Scientist: The target is a cytochrome c domain-containing protein from Devosia elaeis, possibly just one domain of it. The site combines a helical stretch with neighbouring loops, and the binder is a nanobody.

Target: MALALAAAMLPLHAVWPGAAAMAGEAPSQEVFDAAYNLGRSSFSSNCASCHGANGEGDAGPSLVGNALLAKVNVVTETIIHGYSYMPPFGDVLTDAQVAAIATYIRNSWGNEYGFVSPEDAEAAR

Starting binder: DVQLQESGGGLVQAGGSLRLSCAASGSILSFLMVGWWRQAPGKEREFVARIFRNSDIALADSVKGRFTISIDSAENTLALQMNRLKPEDTAVYYCFAALGRSYWGQGTQVTVSS

This is the structural model for those sequences.
């Protein structure tokens, strides 16, 4: 009985970009996991050389337990536009990749700040 | 693995100039980012200058107008021209390169006497 209802009850989380009310909301586990996994690989390719493979910092600052990551706009704007010596990745990364990286770092290494949507990344452009 | 080797450090009086060079065992143009960090005694390593994707330059506010970063593709080196040096520029200067992982040189000492 419980098995039939779990998968069928989430069709409304097939998210179309829409009102800001959809940004930052809790997605289905499948959507979250997809973003998290894309974020991990995109972080490895674009970010880890400065922030460390486990976010521990190196040339760039540590992301471990980092309270600034709680602010969606700060994270997305920093990735897209750069900050100080961090270069701007807006022309390198898609909105989906920016959102995925933000989701990954905000939910790794002692951070538990939640999902970032592609609309959140678009808004920061 | 890529190896980076700095040269050009030394002792200079305030107001003087030095040019640092960083030789790379692989192509300097192949990196996502190259740059210079420095570390003074008792302080954390701090950013000086970097080039992103071989063209996008940033410098620390403390060195803008005095330092210039460049790539010499013919010599396969990264350079830091340091003018109007101040005692507070005294530090070990490290070459940095990033492609998939980080690479650091051994450092070169710059000492600016008053």
């Amino acid at each position: 009985m419980a098995l039939a209802l779990a998968a069928a009850m989430l069709p409304l989380h097939a998210v179309w970009p829409g009102a800001a009310a959809m940004a930052g909301e809790a997605p289905s586990q499948e959507v979250f996991d997809a973003a998290y996994n894309l974020g991990r690989s995109s972080f490895s390719s674009n970010c880890a050389s400065c922030h460390g493979a486990n976010g521990e910092g190196d040339a760039g600052p540590s992301l471990v337990g980092n309270a600034l990551l709680a602010k969606v706009n700060v994270v997305t704007e920093t990735i897209i536009h750069g900050y100080s010596y961090m270069p701007p990745f807006g022309d390198v990364l898609t909105d989906a990749q920016v959102a995925a990286i933000a989701t990954y770092i905000r939910n790794s290494w002692g951070n538990e700040y939640g999902f970032v949507s592609p609309e959140d990344a678009e808004a920061a452009r | 693995d890529v190896q980076l080797q700095e040269s050009g450090g030394g002792l200079v009086q305030a107001g003087g100039s030095l040019r640092l060079s960083c030789a790379a065992s692989g192509s300097i143009l192949s990196f996502l980012m190259v740059g210079w960090w420095r570390q003074a005694p008792g302080k954390e390593r701090e950013f000086v200058a970097r080039i992103f994707r071989n063209s996008d330059i940033a410098l620390a506010d403390s060195v803008k107008g005095r330092f210039t970063i460049s790539i010499d593709s013919a010599e396969n080196t990264l350079a830091l021209q340091m003018n109007r040096l101040k005692p507070e520029d005294t530090a070990v200067y490290y070459c940095f390169a990033a492609l998939g992982r980080s690479y650091w040189g051994q450092g070169t000492q710059v000492t600016v006497s008053s």

Colleague: All structures and binding changes here are computed, and none is confirmed by measurement. Numbering is sequential along each chain, without an antibody scheme.

Initially, binder framework residues Trp37, Arg45, Phe47 and Trp104 cover target Asp58, Ala59 and Tyr85. CDR1 and CDR2 meet the target loop from Tyr85 to Val92, while CDR3 reaches target Cys50, Asp58 and Ala59.

Scientist: What does L32F+A98E+R101K do to binding?

Colleague: It is predicted to impair binding severely. Binder Leu32 originally grazes target Asn46, while binder Ala98 and Arg101 graze target Ser49. The mutant has no reliable pose, and no single mutation can be blamed.

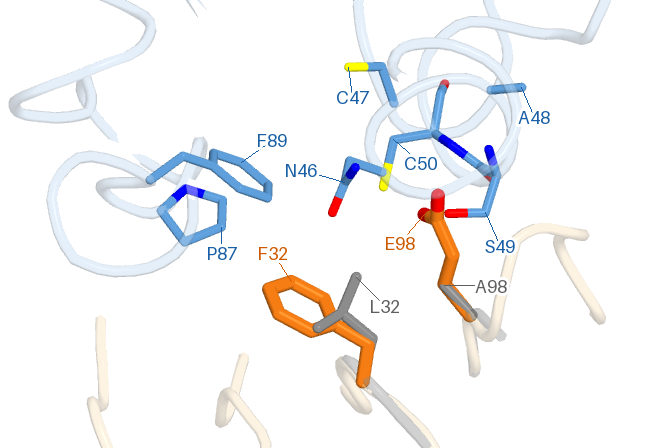
L32F and A98E overlaid on the earlier pose near target Asn46 and Ser49, with old side chains gray, new ones orange and target residues blue. Here and below, any dashes link polar atoms that lie close in one sampled model; the text counts only contacts that most of the models share.

Scientist: Is R53F harmful or helpful?

Colleague: Very harmful, by prediction. Arg53 in CDR2 rests against target Val92, and with phenylalanine the binder cannot be placed confidently. A rigid ring may substitute poorly for a flexible, charged chain.

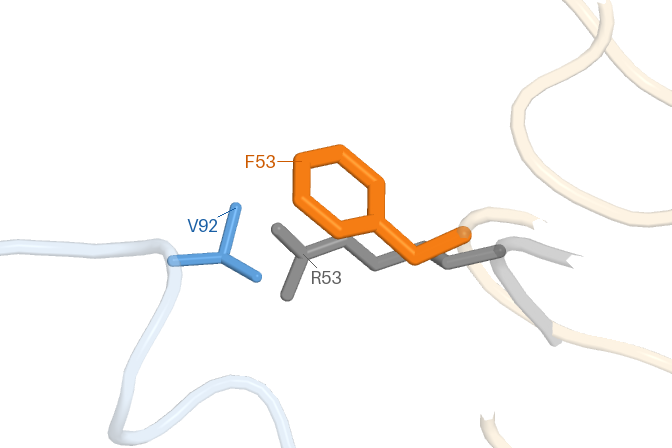
R53F beside target Val92.

Scientist: Is L32M likely to hurt the interaction?

Colleague: No, it is predicted to help. In CDR1, Met32 packs against target Asn46, which leucine only brushes, and binder Phe52 gains contact with target Val92. Unbranched methionine may settle more easily onto this surface. This becomes the best design so far, the base for further mutations.

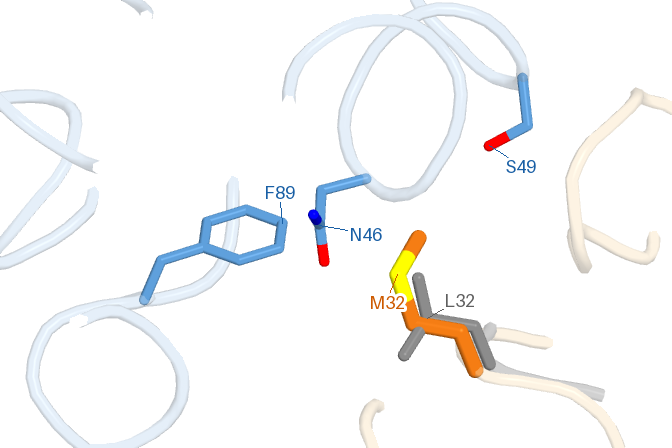
L32M with target Asn46, Ser49 and Phe89.

Scientist: Is R53I better, worse or a tie?

Colleague: Worse, as modelled. Binder Ile53 loses arginine's packing with target Val92 and finds no stable replacement. Both isoleucine and phenylalanine fall short, suggesting that hydrophobicity alone is insufficient here.

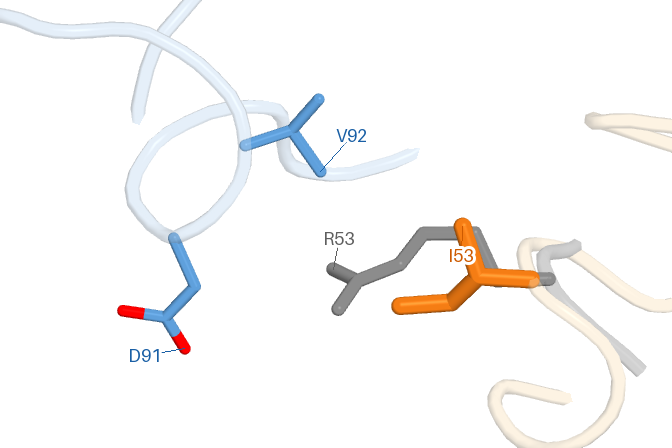
R53I near target Asp91 and Val92.

Scientist: What would you expect from R50M?

Colleague: Expect much weaker binding. Arg50 in CDR2 hydrogen-bonds to the backbone of target Tyr85 and lies against target Pro87. Methionine's side chain cannot donate that bond, which may be why no convincing pose emerges.

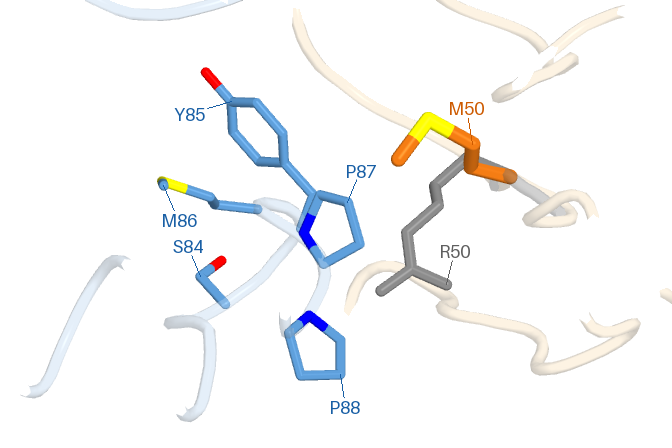
R50M overlaid on the earlier pose near target Tyr85 and Pro87.

Scientist: How does R50I affect binding?

Colleague: It sharply impairs predicted binding, leaving the placement uncertain. Isoleucine is short, branched and nonpolar, so it probably cannot reproduce arginine's reach toward the target's Tyr85 backbone.

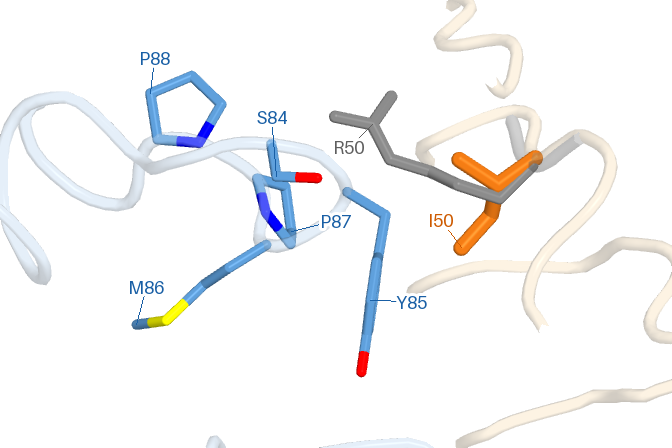
R50I overlaid on the earlier pose along target Ser84 to Pro88.

Scientist: Does D56G+L99Y help or harm the complex?

Colleague: The prediction is substantial harm. Binder Asp56 skims target Pro88, and binder Leu99 has no lasting target contact. These sparse contacts don't explain why the mutant lacks a dependable pose.

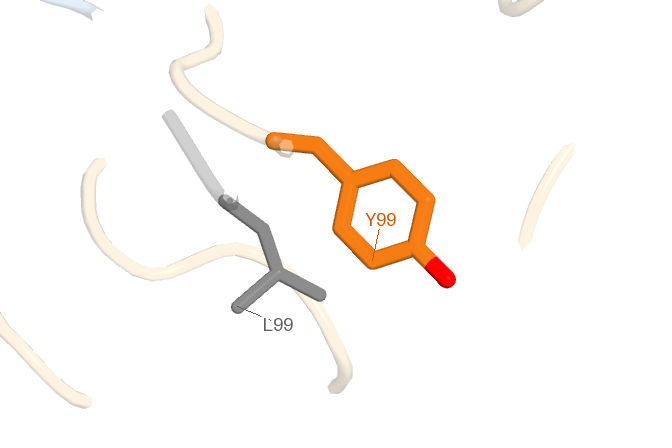
L99Y, with no target residue close enough to draw.

Scientist: Would R50K+R101E+S102R hurt the interaction?

Colleague: Yes, badly, in the prediction, and no clear pose remains. Lysine keeps binder Arg50's charge but changes its bonding geometry. Binder Arg101 reverses charge near target Ser49, and binder Ser102, which meets Ser49 and hydrogen-bonds to target Asp58, becomes much bulkier. Any of these could contribute.

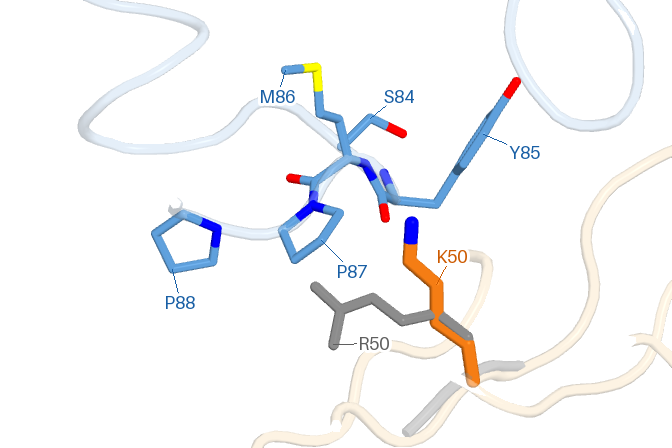
R50K overlaid on the earlier pose beside target Tyr85 and Pro87.

Scientist: How would you label R50I+F52L+R53G: better, worse or tied?

Colleague: Far worse computationally, with no trustworthy placement. It replaces the CDR2 side chains holding target Tyr85, Pro87, Phe89 and Val92. R50I is already damaging alone, so this says little about the other mutations.

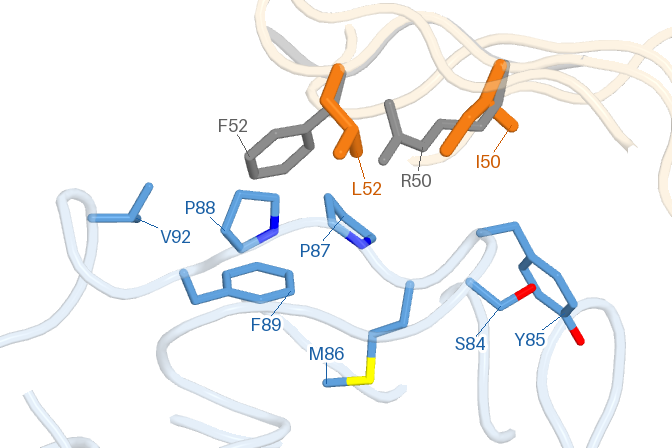
F52L and R50I overlaid on the earlier pose near target Tyr85, Pro87 and Phe89.

Scientist: What should I expect with M33W+F52W+S102G?

Colleague: Expect stronger binding. Binder Trp33 keeps methionine's packing on target Pro87 and adds a hydrogen bond to the target's Tyr85 backbone, while binder Arg50 loses its own bond there. Binder Trp52 retains target Pro87 and Phe89, gives up Val92, and both packs against Pro88 and hydrogen-bonds to its backbone. Binder Gly102 loses serine's bond to target Asp58 and only brushes Ser49.

Tryptophan plausibly suits this loop because its broad ring can cover prolines while its NH bonds to a backbone carbonyl. The individual effects aren't separated, though, and all three mutations carry forward into the best design so far.

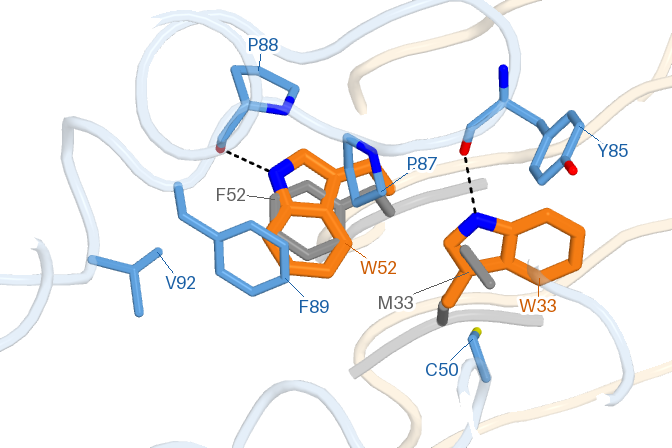
F52W and M33W with target Tyr85, Pro87, Pro88 and Phe89.

Scientist: Explain what L99A+G100A does to binding.

Colleague: It enhances predicted binding. In CDR3, Ala99 hydrogen-bonds through its backbone to target Ser49, where leucine has no steady contact. Binder Ala100, like glycine, lightly touches target Ser44, Ser45 and Ser49, but no longer Ala48. The pair may favor a loop shape that presents its backbone to the helix. Both join the best design so far.

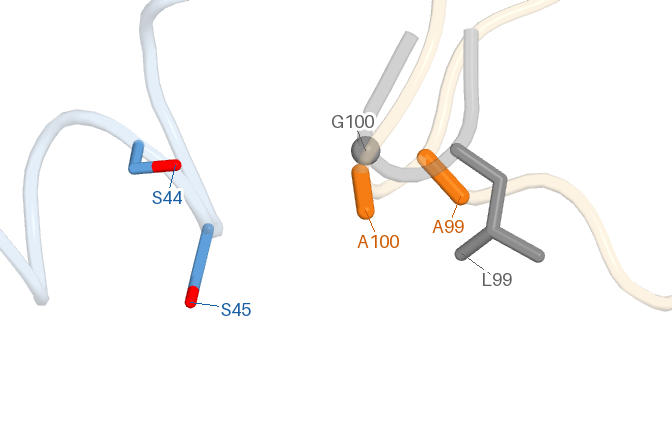
G100A and L99A near target Ser44 and Ser45.

Scientist: Is A58I helpful or harmful?

Colleague: Strongly harmful, as computed. Binder Ala58 just reaches target Ser84, and the mutant has no assured pose. Crowding by the larger side chain is possible, but the contacts don't establish it.

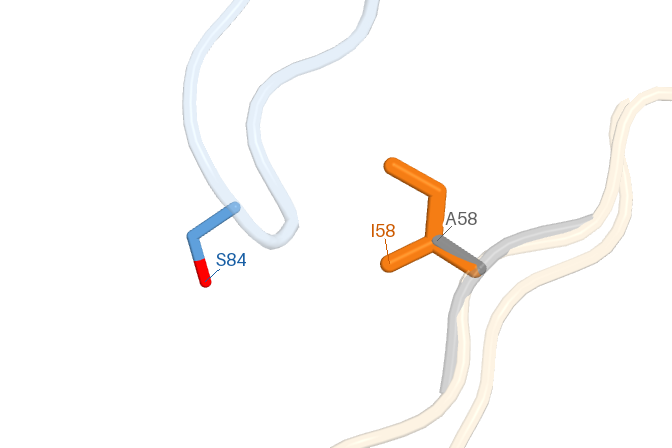
A58I overlaid on the earlier pose beside target Ser84.

Scientist: Is D56N+F96W likely to weaken the interaction?

Colleague: Yes, the predicted loss is large. Binder Trp96 still packs on target Cys50 and Ala59, while binder Asn56 loses a faint contact with target Pro88. Elsewhere, binder Ala99 loses its bond to target Ser49, and binder Met32 loses the packing it now has with target Val92. The larger ring might shift the binder, though its effect isn't isolated.

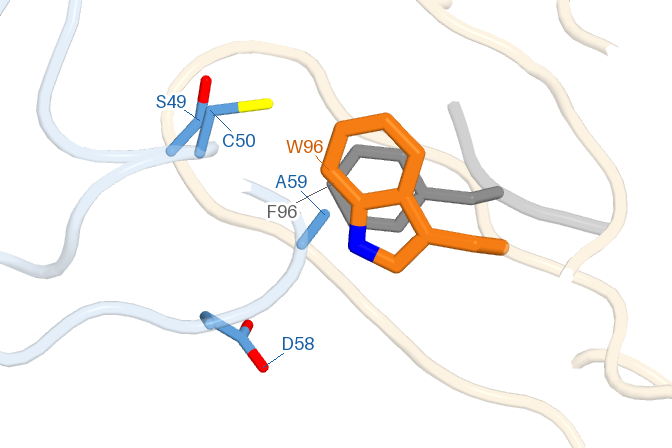
F96W with target Ser49, Cys50, Asp58 and Ala59.

Scientist: Better, worse or a tie for F96Q?

Colleague: Much worse, by prediction, with no settled pose. Binder Phe96 covers target Cys50 and Ala59, and polar glutamine probably suits that small nonpolar patch poorly.

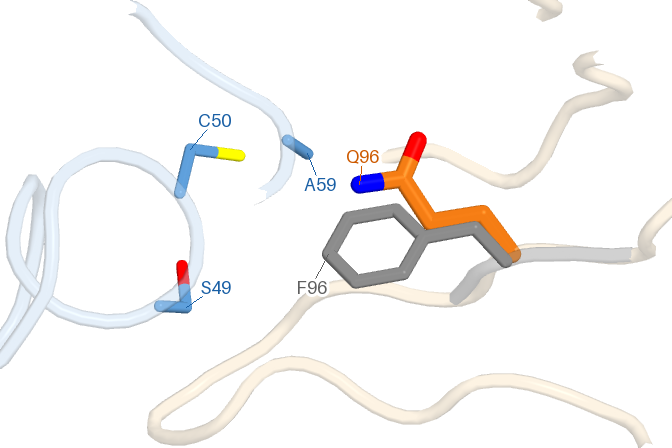
F96Q overlaid on the earlier pose near target Cys50 and Ala59.

Scientist: What would you expect if W52Y+A99H were applied?

Colleague: Expect far weaker binding, without a credible placement. Tyrosine may not match binder Trp52's fit and bond at target Pro88. Alternatively, histidine may disturb binder Ala99's backbone approach to target Ser49.

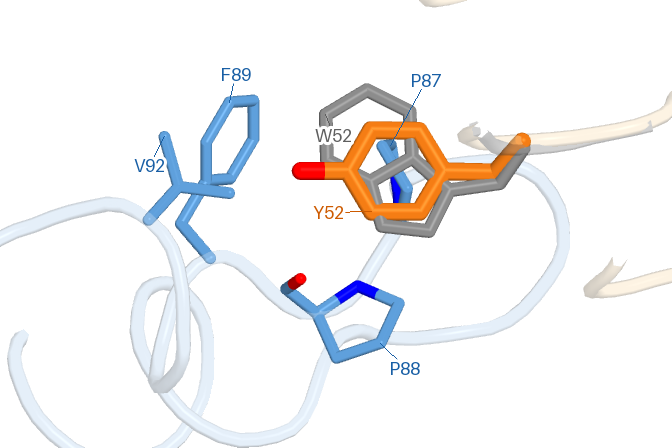
W52Y overlaid on the earlier pose beside target Pro87, Pro88 and Phe89.

Scientist: What does W52M+D56Y+R101L do to binding?

Colleague: It greatly impairs modelled binding and leaves the pose unresolved. Methionine lacks the ring and NH that binder Trp52 presents to target Pro87 through Phe89. Binder Asp56 and Arg101 make only glancing contacts, but their replacements could also matter.

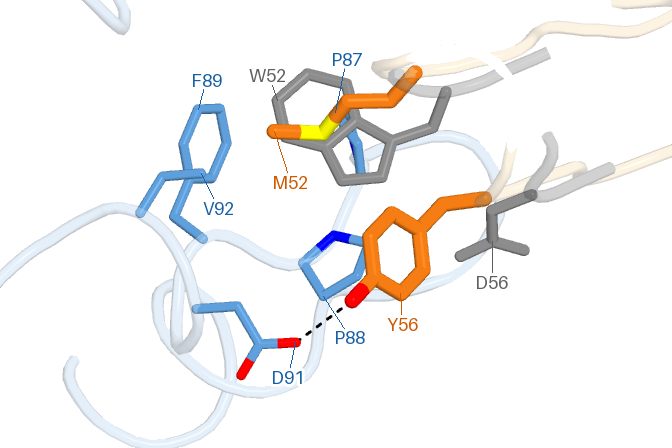
W52M and D56Y near target Pro87, Pro88 and Phe89.

Scientist: Is R50S+G102L harmful or helpful?

Colleague: Predicted to be very harmful, with no reliable pose. Binder Arg50 now only skirts target Ser84 through Pro88, and binder Gly102 grazes target Ser49, so direct contacts explain little. Lost charge or added bulk might be responsible.

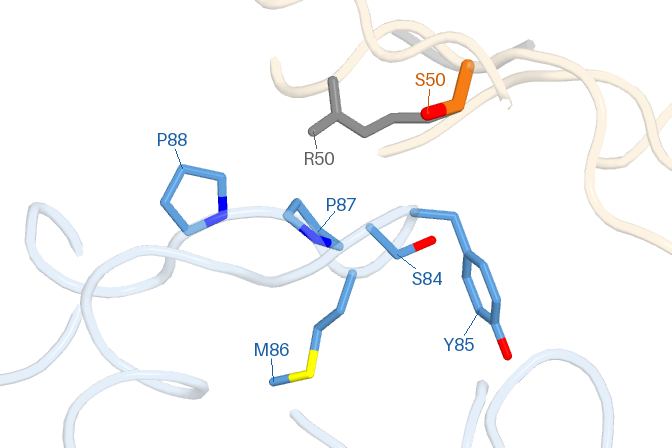
R50S beside target Ser84 through Pro88.

Scientist: Which design is best overall?

Colleague: The one carrying L32M+M33W+F52W+L99A+G100A+S102G. It is predicted to bind far better than the start, with a confidently modelled interface.

Its sequence is: DVQLQESGGGLVQAGGSLRLSCAASGSILSFMWVGWWRQAPGKEREFVARIWRNSDIALADSVKGRFTISIDSAENTLALQMNRLKPEDTAVYYCFAAAARGYWGQGTQVTVSS

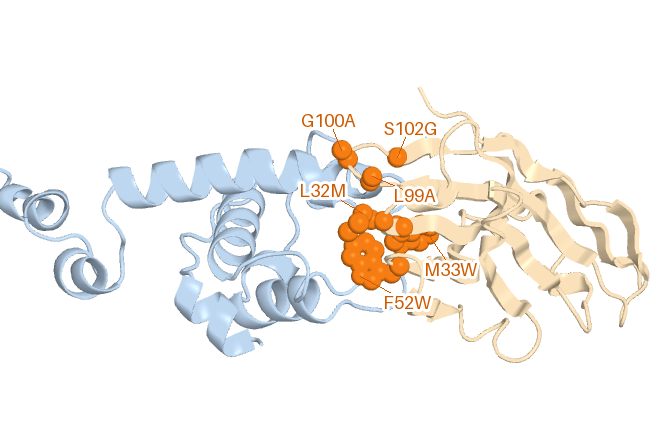
The final complex, with the target pale blue, the binder pale orange and side chains changed from the start as orange spheres.

Scientist: What does this target want from a binder?

Colleague: The predictions favor broad, hydrogen-bonding rings against the target's Tyr85 to Phe89 loop, supplied by binder Trp33 and Trp52, with flexible binder Met32 and Arg53 against target Val92. They favor binder Phe96 over target Cys50 and Ala59, and small CDR3 residues near the helix, where binder Ala99's backbone bonds to target Ser49.

The framework also carries the interface, although no mutant probes it. Its Trp37, Phe47 and Trp104 cover target Ala59 and Tyr85, while its Arg45 forms a salt bridge, and Trp104 a hydrogen bond, with target Asp58.

On the binder, the predictions disfavor hydrophobic replacements for Arg53, isoleucine at 58 and glutamine at 96. They also favor keeping Arg50: despite its light final contacts, every mutant replacing it fares far worse.